# Mutating a nanobody against a DinB-like protein

The target was a DinB-like domain-containing protein from Chloroflexota.

Target sequence: MKGIHMANEISIQEYLGDYVESLLNATANAVEDLTEEEMVFRPEGPNNSIGFDAWHIGRTADNLVHFAFERETPVWLQQGLHETWNLPKVDQGTGMTPEEAFALVFPAGSELAKYVHDVGEAIVPKIRSMTTDYLLEEMYIRPNGDLSKYQIIGQVIINHGNNHYGQINMMLTMMGKPGLGI

Starting nanobody, numbered sequentially rather than by an antibody scheme: QVQLVESGGGSVQAGGSLRLSCAASGSISRFNVVAWFRQAPGKGREGVAVIAGFPEYRDAVKGRFTISQDNAKNTLYLQMNSLKPEDTAMYYCAAVNAMFLDGVLEMPEFYEYWGQGTQVTVSS

Structure prediction before any mutation:
């Protein structure tokens, strides 16, 4: 059957790419109409802001696929956003204290949404083109331990990212906006 | 803001010892990668020792230098024994919270937070 493309062939690369694309687009859409003031909304207590969660989702995906996997320059640095928005150059928020995280200020949602979307445009084609051997290569990722690259994409980008996306949706409803609708 | 301040540098004869300290203004334990780098005149910064789960060392200092961390004092240490003239450099404390650990000794661009440095001079 050489040379026949099976239209219903299942690919782990396509599956991971589709879910990363879904996460990043959903995140961008959730925040794109928010003002700067709404982007720093957070529930009382030691909780993330909407802006923090959206930034962290984008930064994690960008940093892992570009810098962690290949030592390639993240979209974050290509666009100079750490300088433009006065946000960390390297730090993506993991392990920040509440004091540090709550001090971060984010741009209007339309600007951050553009970054998150641009990350998807850059990394989703790369994920879809990864070989199976590449996806099976292991790295040490905190706090998860030794994981293969496909597990890192699934657990650290997609699963963990959707946890933060769920926080965004809850905060939207707390502000009186439409939620997910499920 | 996180601030890192090094101290303990100075001049010493070859074979001597120094202990460097790096005081953090916030909690040093929030960083999962903490390191000492050094820079000789006209050279790039090179990693000397790192704690990233466990200590790792540049080959040239292994067995002579010991990195340690005291979370109660918010301080990172570098104990330097059997010092050689080639250890002469400005020594920098660095920290980051990273999700991956490969290349942490090789890549100064990996670190978000840096001290201003403390000079170590080893005379023959």
């Amino acid at each position: 059957m050489k040379g026949i493309h099976m239209a219903n062939e299942i690919s782990i690369q396509e599956y991971l790419g589709d879910y990363v694309e879904s996460l990043l687009n959903a995140t961008a859409n959730a925040v794109e109409d928010l003002t700067e003031e709404e982007m720093v909304f957070r529930p009382e207590g030691p909780n993330n802001s909407i802006g923090f969660d959206a930034w962290h989702i984008g930064r994690t995906a960008d940093n892992l696929v570009h810098f962690a996997f290949e030592r390639e320059t993240p979209v974050w640095l290509q666009q100079g956003l750490h300088e433009t928005w006065n946000l960390p150059k390297v730090d993506q928020g993991t392990g920040m204290t509440p004091e540090e995280a709550f001090a971060l200020v984010f741009p209007a949602g339309s600007e951050l949404a553009k970054y998150v979307h641009d990350v998807g445009e850059a990394i989703v084609p790369k994920i879809r083109s990864m070989t199976t051997d590449y996806l099976l290569e292991e790295m040490y990722i905190r706090p998860n331990g030794d994981l293969s690259k496909y597990q890192i994409i699934g657990q650290v980008i997609i699963n963990h990212g959707n946890n933060h996306y769920g926080q965004i949706n809850m905060m939207l409803t707390m502000m009186g906006k439409p939620g997910l609708g499920i | 803001q996180v601030q890192l301040v090094e101290s303990g540098g100075g001049s010493v004869q070859a074979g001597g010892s120094l202990r460097l300290s790096c005081a953090a203004s916030g909690s040093i334990s929030r960083f999962n990668v903490v390191a000492w780098f050094r820079q000789a005149p006209g050279k790039g910064r090179e990693g000397v020792a790192v704690i990233a789960g466990f200590p790792e060392y540049r080959d040239a200092v292994k067995g002579r230098f010991t990195i340690s961390q005291d979370n109660a004092k918010n301080t990172l240490y570098l104990q330097m024994n059997s010092l050689k003239p080639e250890d002469t450099a400005m020594y920098y404390c660095a920290a980051v919270n990273a999700m991956f650990l490969d290349g942490v000794l090789e890549m100064p661009e990996f670190y978000e937070y840096w001290g201003q440095g403390t000079q170590v001079t080893v005379s023959s």

Every structure and binding outcome here was computed, and none was measured.

## 1. Candidate p.Met107Ile

The binder's Met107, in the CDR3 loop, rested against the target's Phe67 and Arg71. The mutation p.Met107Ile was predicted to leave binding about the same, and the starting design remained the running best. Isoleucine kept the Arg71 contact but lost Phe67, while the binder's Asn32 gained a hydrogen bond to the backbone of target Arg142. Small gains and losses may have cancelled.

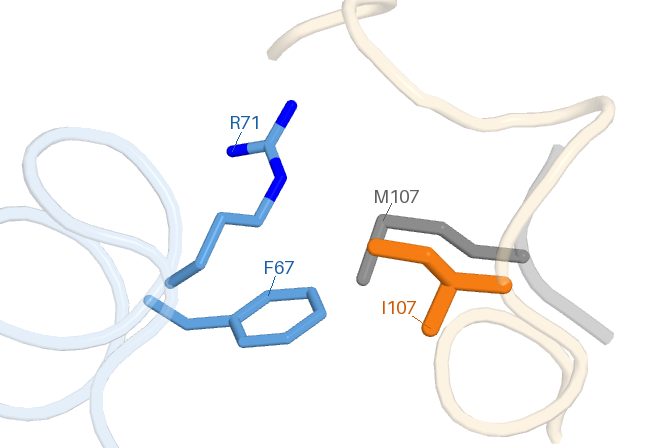
The p.Met107Ile site with target Phe67 and Arg71, showing the old side chain in gray, the new one in orange and target residues in blue. Each close-up shows one of several predicted models, with close polar atoms joined by dashes; the description keeps to bonds found in a majority of the models.

## 2. Candidate p.Ala98Glu, p.Met99His, p.Glu112Tyr

In CDR3, Ala98 grazed the target's Arg142. Met99 nestled among target Thr60, Leu64, Gln92 and Val156, while Glu112 hydrogen-bonded to the target backbone from Lys89 to Asp91. With all three mutated, the binder was expected to bind far less readily and was set aside. It had no reliable modelled placement, and no single mutation could be blamed.

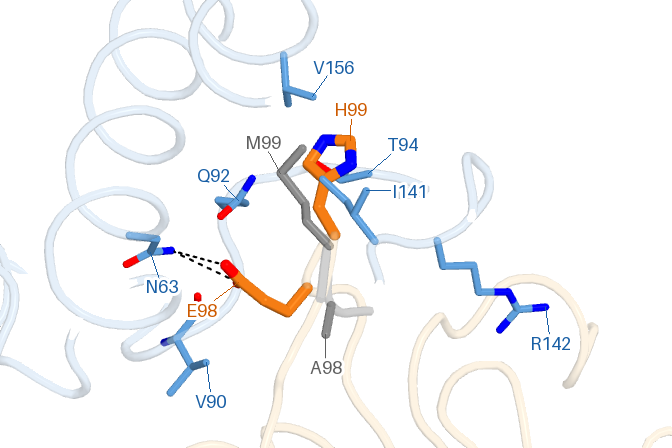
The p.Met99His and p.Ala98Glu sites, with target residues including Gln92, Arg142 and Val156.

## 3. Candidate p.Asn97Val, p.Asp102Ser, p.Phe110Leu

Also in CDR3, Asn97 hydrogen-bonded to the backbone of target Thr94, Asp102 used its own backbone to bond with target Arg71, and Phe110 leaned on target Phe67. The computed verdict on this trio was weaker binding, so it was dropped. Its position on the target was uncertain. Valine cannot make asparagine's side-chain hydrogen bond, but the other mutations could have mattered as much.

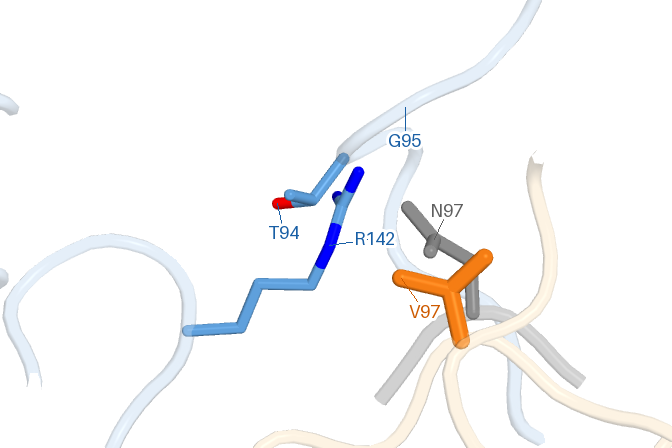
The p.Asn97Val site with target Thr94, Gly95 and Arg142.

## 4. Candidate p.Arg30Asn

The binder's Arg30, in CDR1, formed salt bridges with the target's Asp91 and Glu100. Modelling made p.Arg30Asn a probable impairment, and arginine stayed. No trustworthy complex emerged. Asparagine is shorter and neutral, so it presumably could not serve this acidic patch.

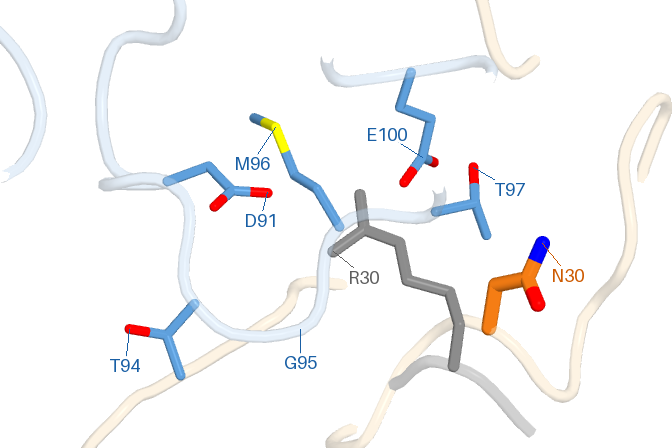
The p.Arg30Asn site, with target residues including Asp91 and Glu100.

## 5. Candidate p.Met99Gly

Besides filling the space by target Leu64 and Val156, the binder's Met99 made a backbone-to-backbone hydrogen bond with target Arg142. In the computational screen, p.Met99Gly was predicted to weaken binding and was not kept. The binder could not be placed with confidence. Removing the side chain likely emptied a partly hydrophobic pocket and loosened the loop.

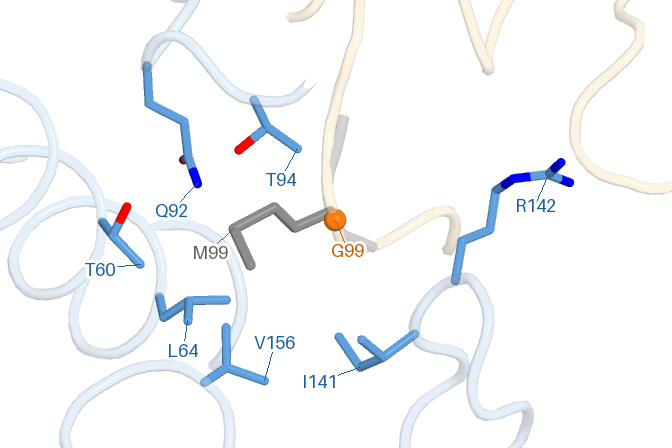
The p.Met99Gly site, with target residues including Leu64, Gln92, Arg142 and Val156.

## 6. Candidate p.Phe100Tyr, p.Phe110Tyr, p.Glu112Val

The binder's Phe100, in CDR3, sat against target Phe67, Ala68, Arg71 and Met139. Phe110 shared target Phe67, and Glu112 held the target loop around Val90. Together, these mutations weakened predicted binding sharply and were discarded. The model offered no dependable arrangement to inspect. Either the added hydroxyls or the lost carboxylate could have been costly.

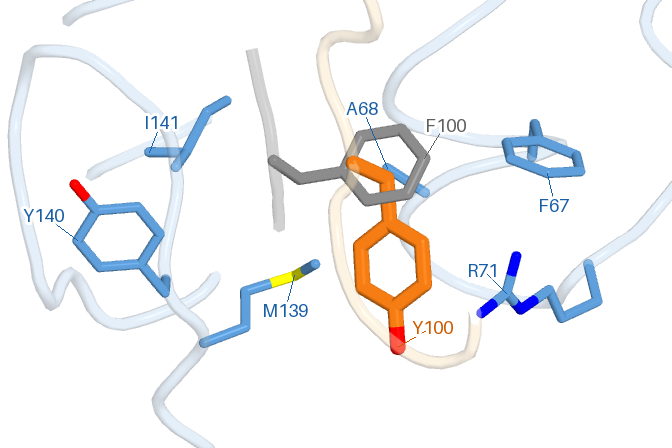
The p.Phe100Tyr site, with target residues including Phe67, Ala68, Arg71 and Met139.

## 7. Candidate p.Arg30His

This candidate again replaced the CDR1 arginine that paired with target Asp91 and Glu100. Carrying p.Arg30His, the binder was expected to bind less readily, leaving the running best unchanged. Its placement was again unresolved. Histidine is mostly uncharged at neutral pH and, like asparagine, lacks arginine's reach, which suggested a need for a long, positive side chain.

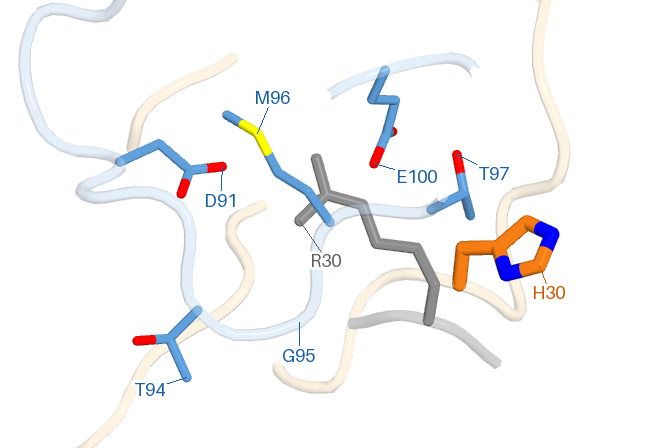
The p.Arg30His site, with target residues including Asp91 and Glu100.

## 8. Candidate p.Phe110Met

The binder's Phe110 lay against the target's Phe67. The computed verdict on p.Phe110Met was improved binding, and it became the running best. Methionine kept that contact, while the binder's Asn97 moved its hydrogen bond from the backbone of target Thr94 to that of Gly95. A flexible hydrophobic chain may have fitted the ring more comfortably, though the contacts alone did not explain the gain.

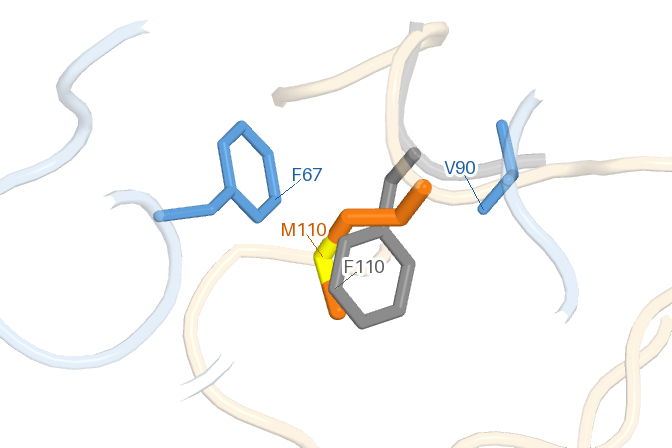
The p.Phe110Met site with target Phe67 and Val90.

## 9. Candidate p.Glu112Val

The binder's Glu112 touched target Pro88, Val90 and Asp91 and hydrogen-bonded to the backbone of Lys89, Val90 and Asp91. On its own, p.Glu112Val was a probable severe impairment in the model, and it was rejected. No convincing complex formed. A carboxylate can accept hydrogen bonds from a run of backbone amides, which valine cannot do. That loss might also have been enough to sink candidate 6.

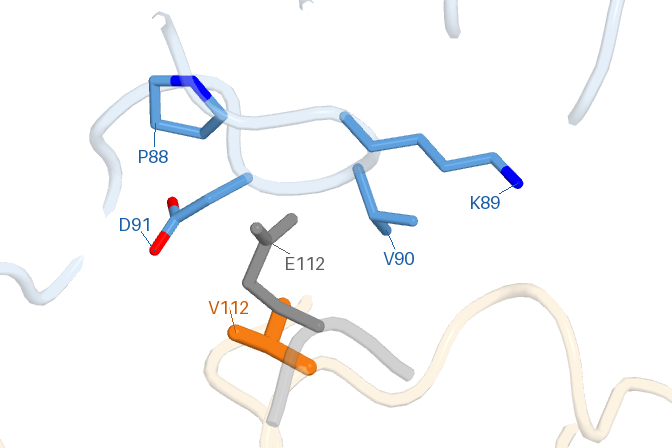
The p.Glu112Val site with target Pro88, Lys89, Val90 and Asp91.

## 10. Candidate p.Ala98Leu, p.Met99Ile, p.Phe100Trp

In the running best, Ala98 brushed target Arg142, Met99 met target Leu64 and Gln92, and Phe100 covered target Phe67, Ala68 and Met139. The screen predicted that these mutations would strengthen binding greatly, and all three were carried forward.

Leu98 only skimmed target Val90 and Arg142. Ile99 touched target Leu64 and Thr94 and kept the backbone bond to Arg142. Trp100 stayed on target Phe67 and Ala68 and traded Met139 for Asn63. Elsewhere, the binder's Val96 reached target Val90 and its Asp102 reached Met139, while its Asn97 lost the hydrogen bond to Gly95. The larger indole may have covered the target helix better, but its contribution was not isolated.

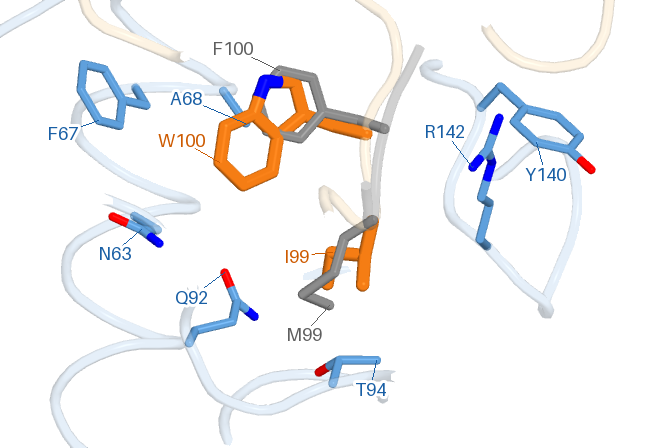
The p.Met99Ile and p.Phe100Trp sites, with target residues including Asn63, Phe67, Ala68, Thr94 and Arg142.

## 11. Candidate p.Met107Glu

The binder's Met107 still spanned target Phe67 and Arg71. The mutation p.Met107Glu weakened predicted binding and was not adopted. Glutamate made a salt bridge with Arg71 but lost Phe67, and the binder's Val96 and Asp102 lost their new contacts, although others appeared elsewhere. Isoleucine had given up Phe67 without a clear penalty, so the likelier problem was a charge in a spot suited to a hydrophobic side chain.

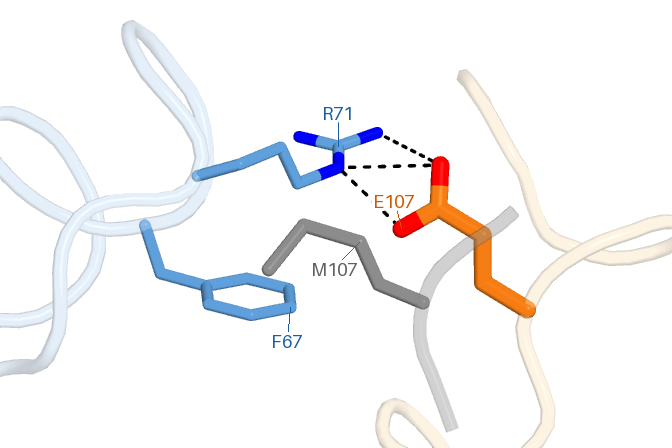
The p.Met107Glu site with target Phe67 and Arg71.

## 12. Candidate p.Ile99Met

The binder's Ile99 contacted target Leu64 and Thr94. With methionine restored by p.Ile99Met, the binder was expected to bind more readily and became the running best. Met99 gave up Leu64 but touched target Gln92, Thr94, Ile141 and Val156, keeping the backbone bond to Arg142. The longer, unbranched chain probably reached further into the pocket. This implied that candidate 10 owed its gain to Leu98, Trp100 or both.

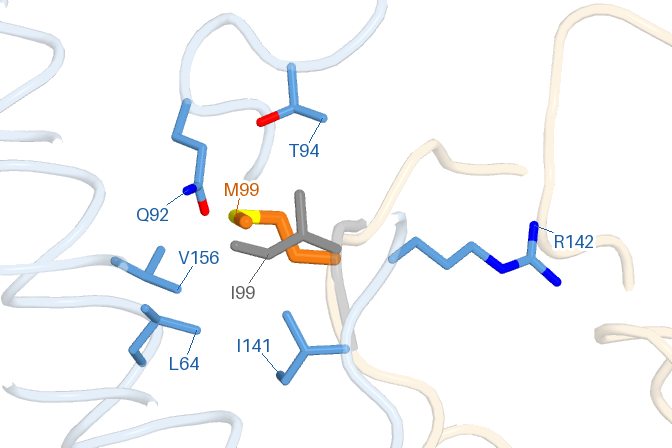
The p.Ile99Met site with target Leu64, Gln92, Thr94, Ile141, Arg142 and Val156.

## 13. Candidate p.Glu112Tyr

The binder's Glu112 now lay against target Pro88 and Lys89, still bonded to the backbone from Lys89 to Asp91. The computed verdict on p.Glu112Tyr was much weaker binding, so glutamate stayed. The binder's position became uncertain. With both a small hydrophobic residue and a large aromatic one faring badly here, the carboxylate seemed to be what mattered.

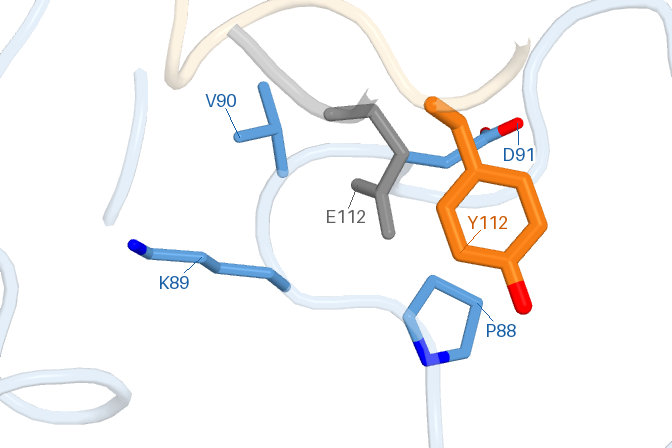
The p.Glu112Tyr site with target Pro88, Lys89, Val90 and Asp91.

## 14. Candidate p.Asn97Ile

By this point, the binder's Asn97 made only glancing contact with target Thr94 and Gly95. Modelling made p.Asn97Ile a probable wash, and the running best stood. Isoleucine settled more closely against both residues, and the binder's Glu112 regained contact with target Val90. Asparagine had already lost its hydrogen bond, so there was perhaps little to sacrifice, but the closer fit brought no clear reward.

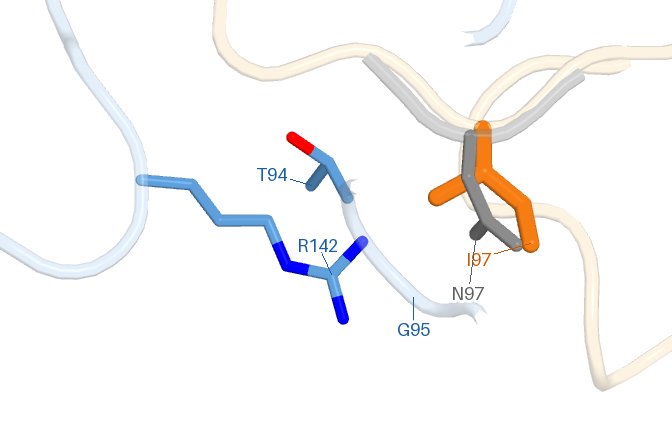
The p.Asn97Ile site with target Thr94, Gly95 and Arg142.

## 15. Candidate p.Leu101Gln

The binder's Leu101, in CDR3, rested on the target's Tyr140. In the screen, p.Leu101Gln was predicted to leave binding about unchanged, and leucine was retained. Glutamine kept the Tyr140 contact and hydrogen-bonded to target Arg142, as did the backbones of the binder's Leu98 and Trp100. Those bonds may merely have replaced bonds to water.

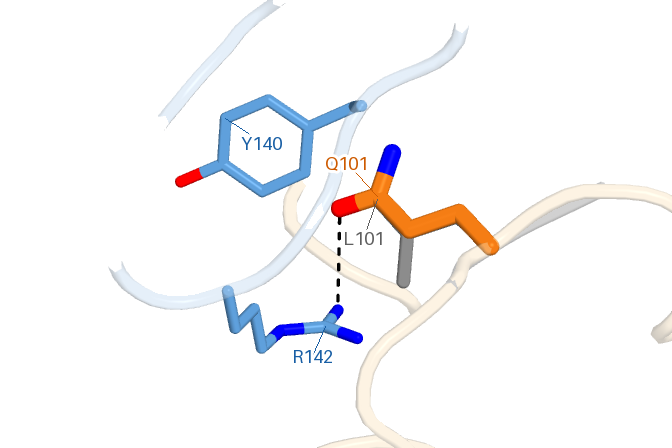
The p.Leu101Gln site with target Tyr140 and Arg142.

## What this target wants from a binder

The best design overall was candidate 12, carrying p.Ala98Leu, p.Phe100Trp and p.Phe110Met. It had a confidently modelled interface and far better predicted binding than the starting nanobody.

Final sequence: QVQLVESGGGSVQAGGSLRLSCAASGSISRFNVVAWFRQAPGKGREGVAVIAGFPEYRDAVKGRFTISQDNAKNTLYLQMNSLKPEDTAMYYCAAVNLMWLDGVLEMPEMYEYWGQGTQVTVSS

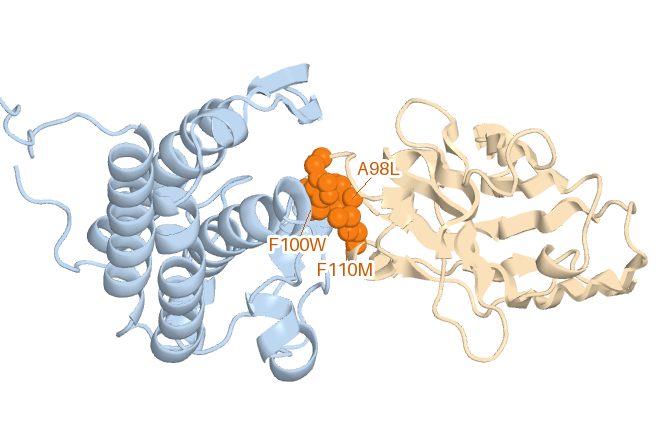
The whole final complex, with the target in pale blue, the binder in pale orange and side chains that differ from the start as orange spheres.

The predictions favor a hydrophobic CDR3 core held by polar anchors. Binder position 99 prefers methionine, which reaches target Ile141 and Val156 while its backbone pairs with Arg142. Around the target's helical Phe67, the favored binder residues are Met110, a hydrophobic side chain at 107, and Trp100, whose benefit was seen only alongside Leu98. The anchors are the binder's Glu112, gripping the target backbone from Lys89 to Asp91, and its Arg30, paired with target Glu100.

The predictions argue against removing either anchor's charge, shrinking binder position 99 or putting glutamate at 107. Binder positions 97 and 101 look more tolerant, but added contacts there brought no clear predicted gain.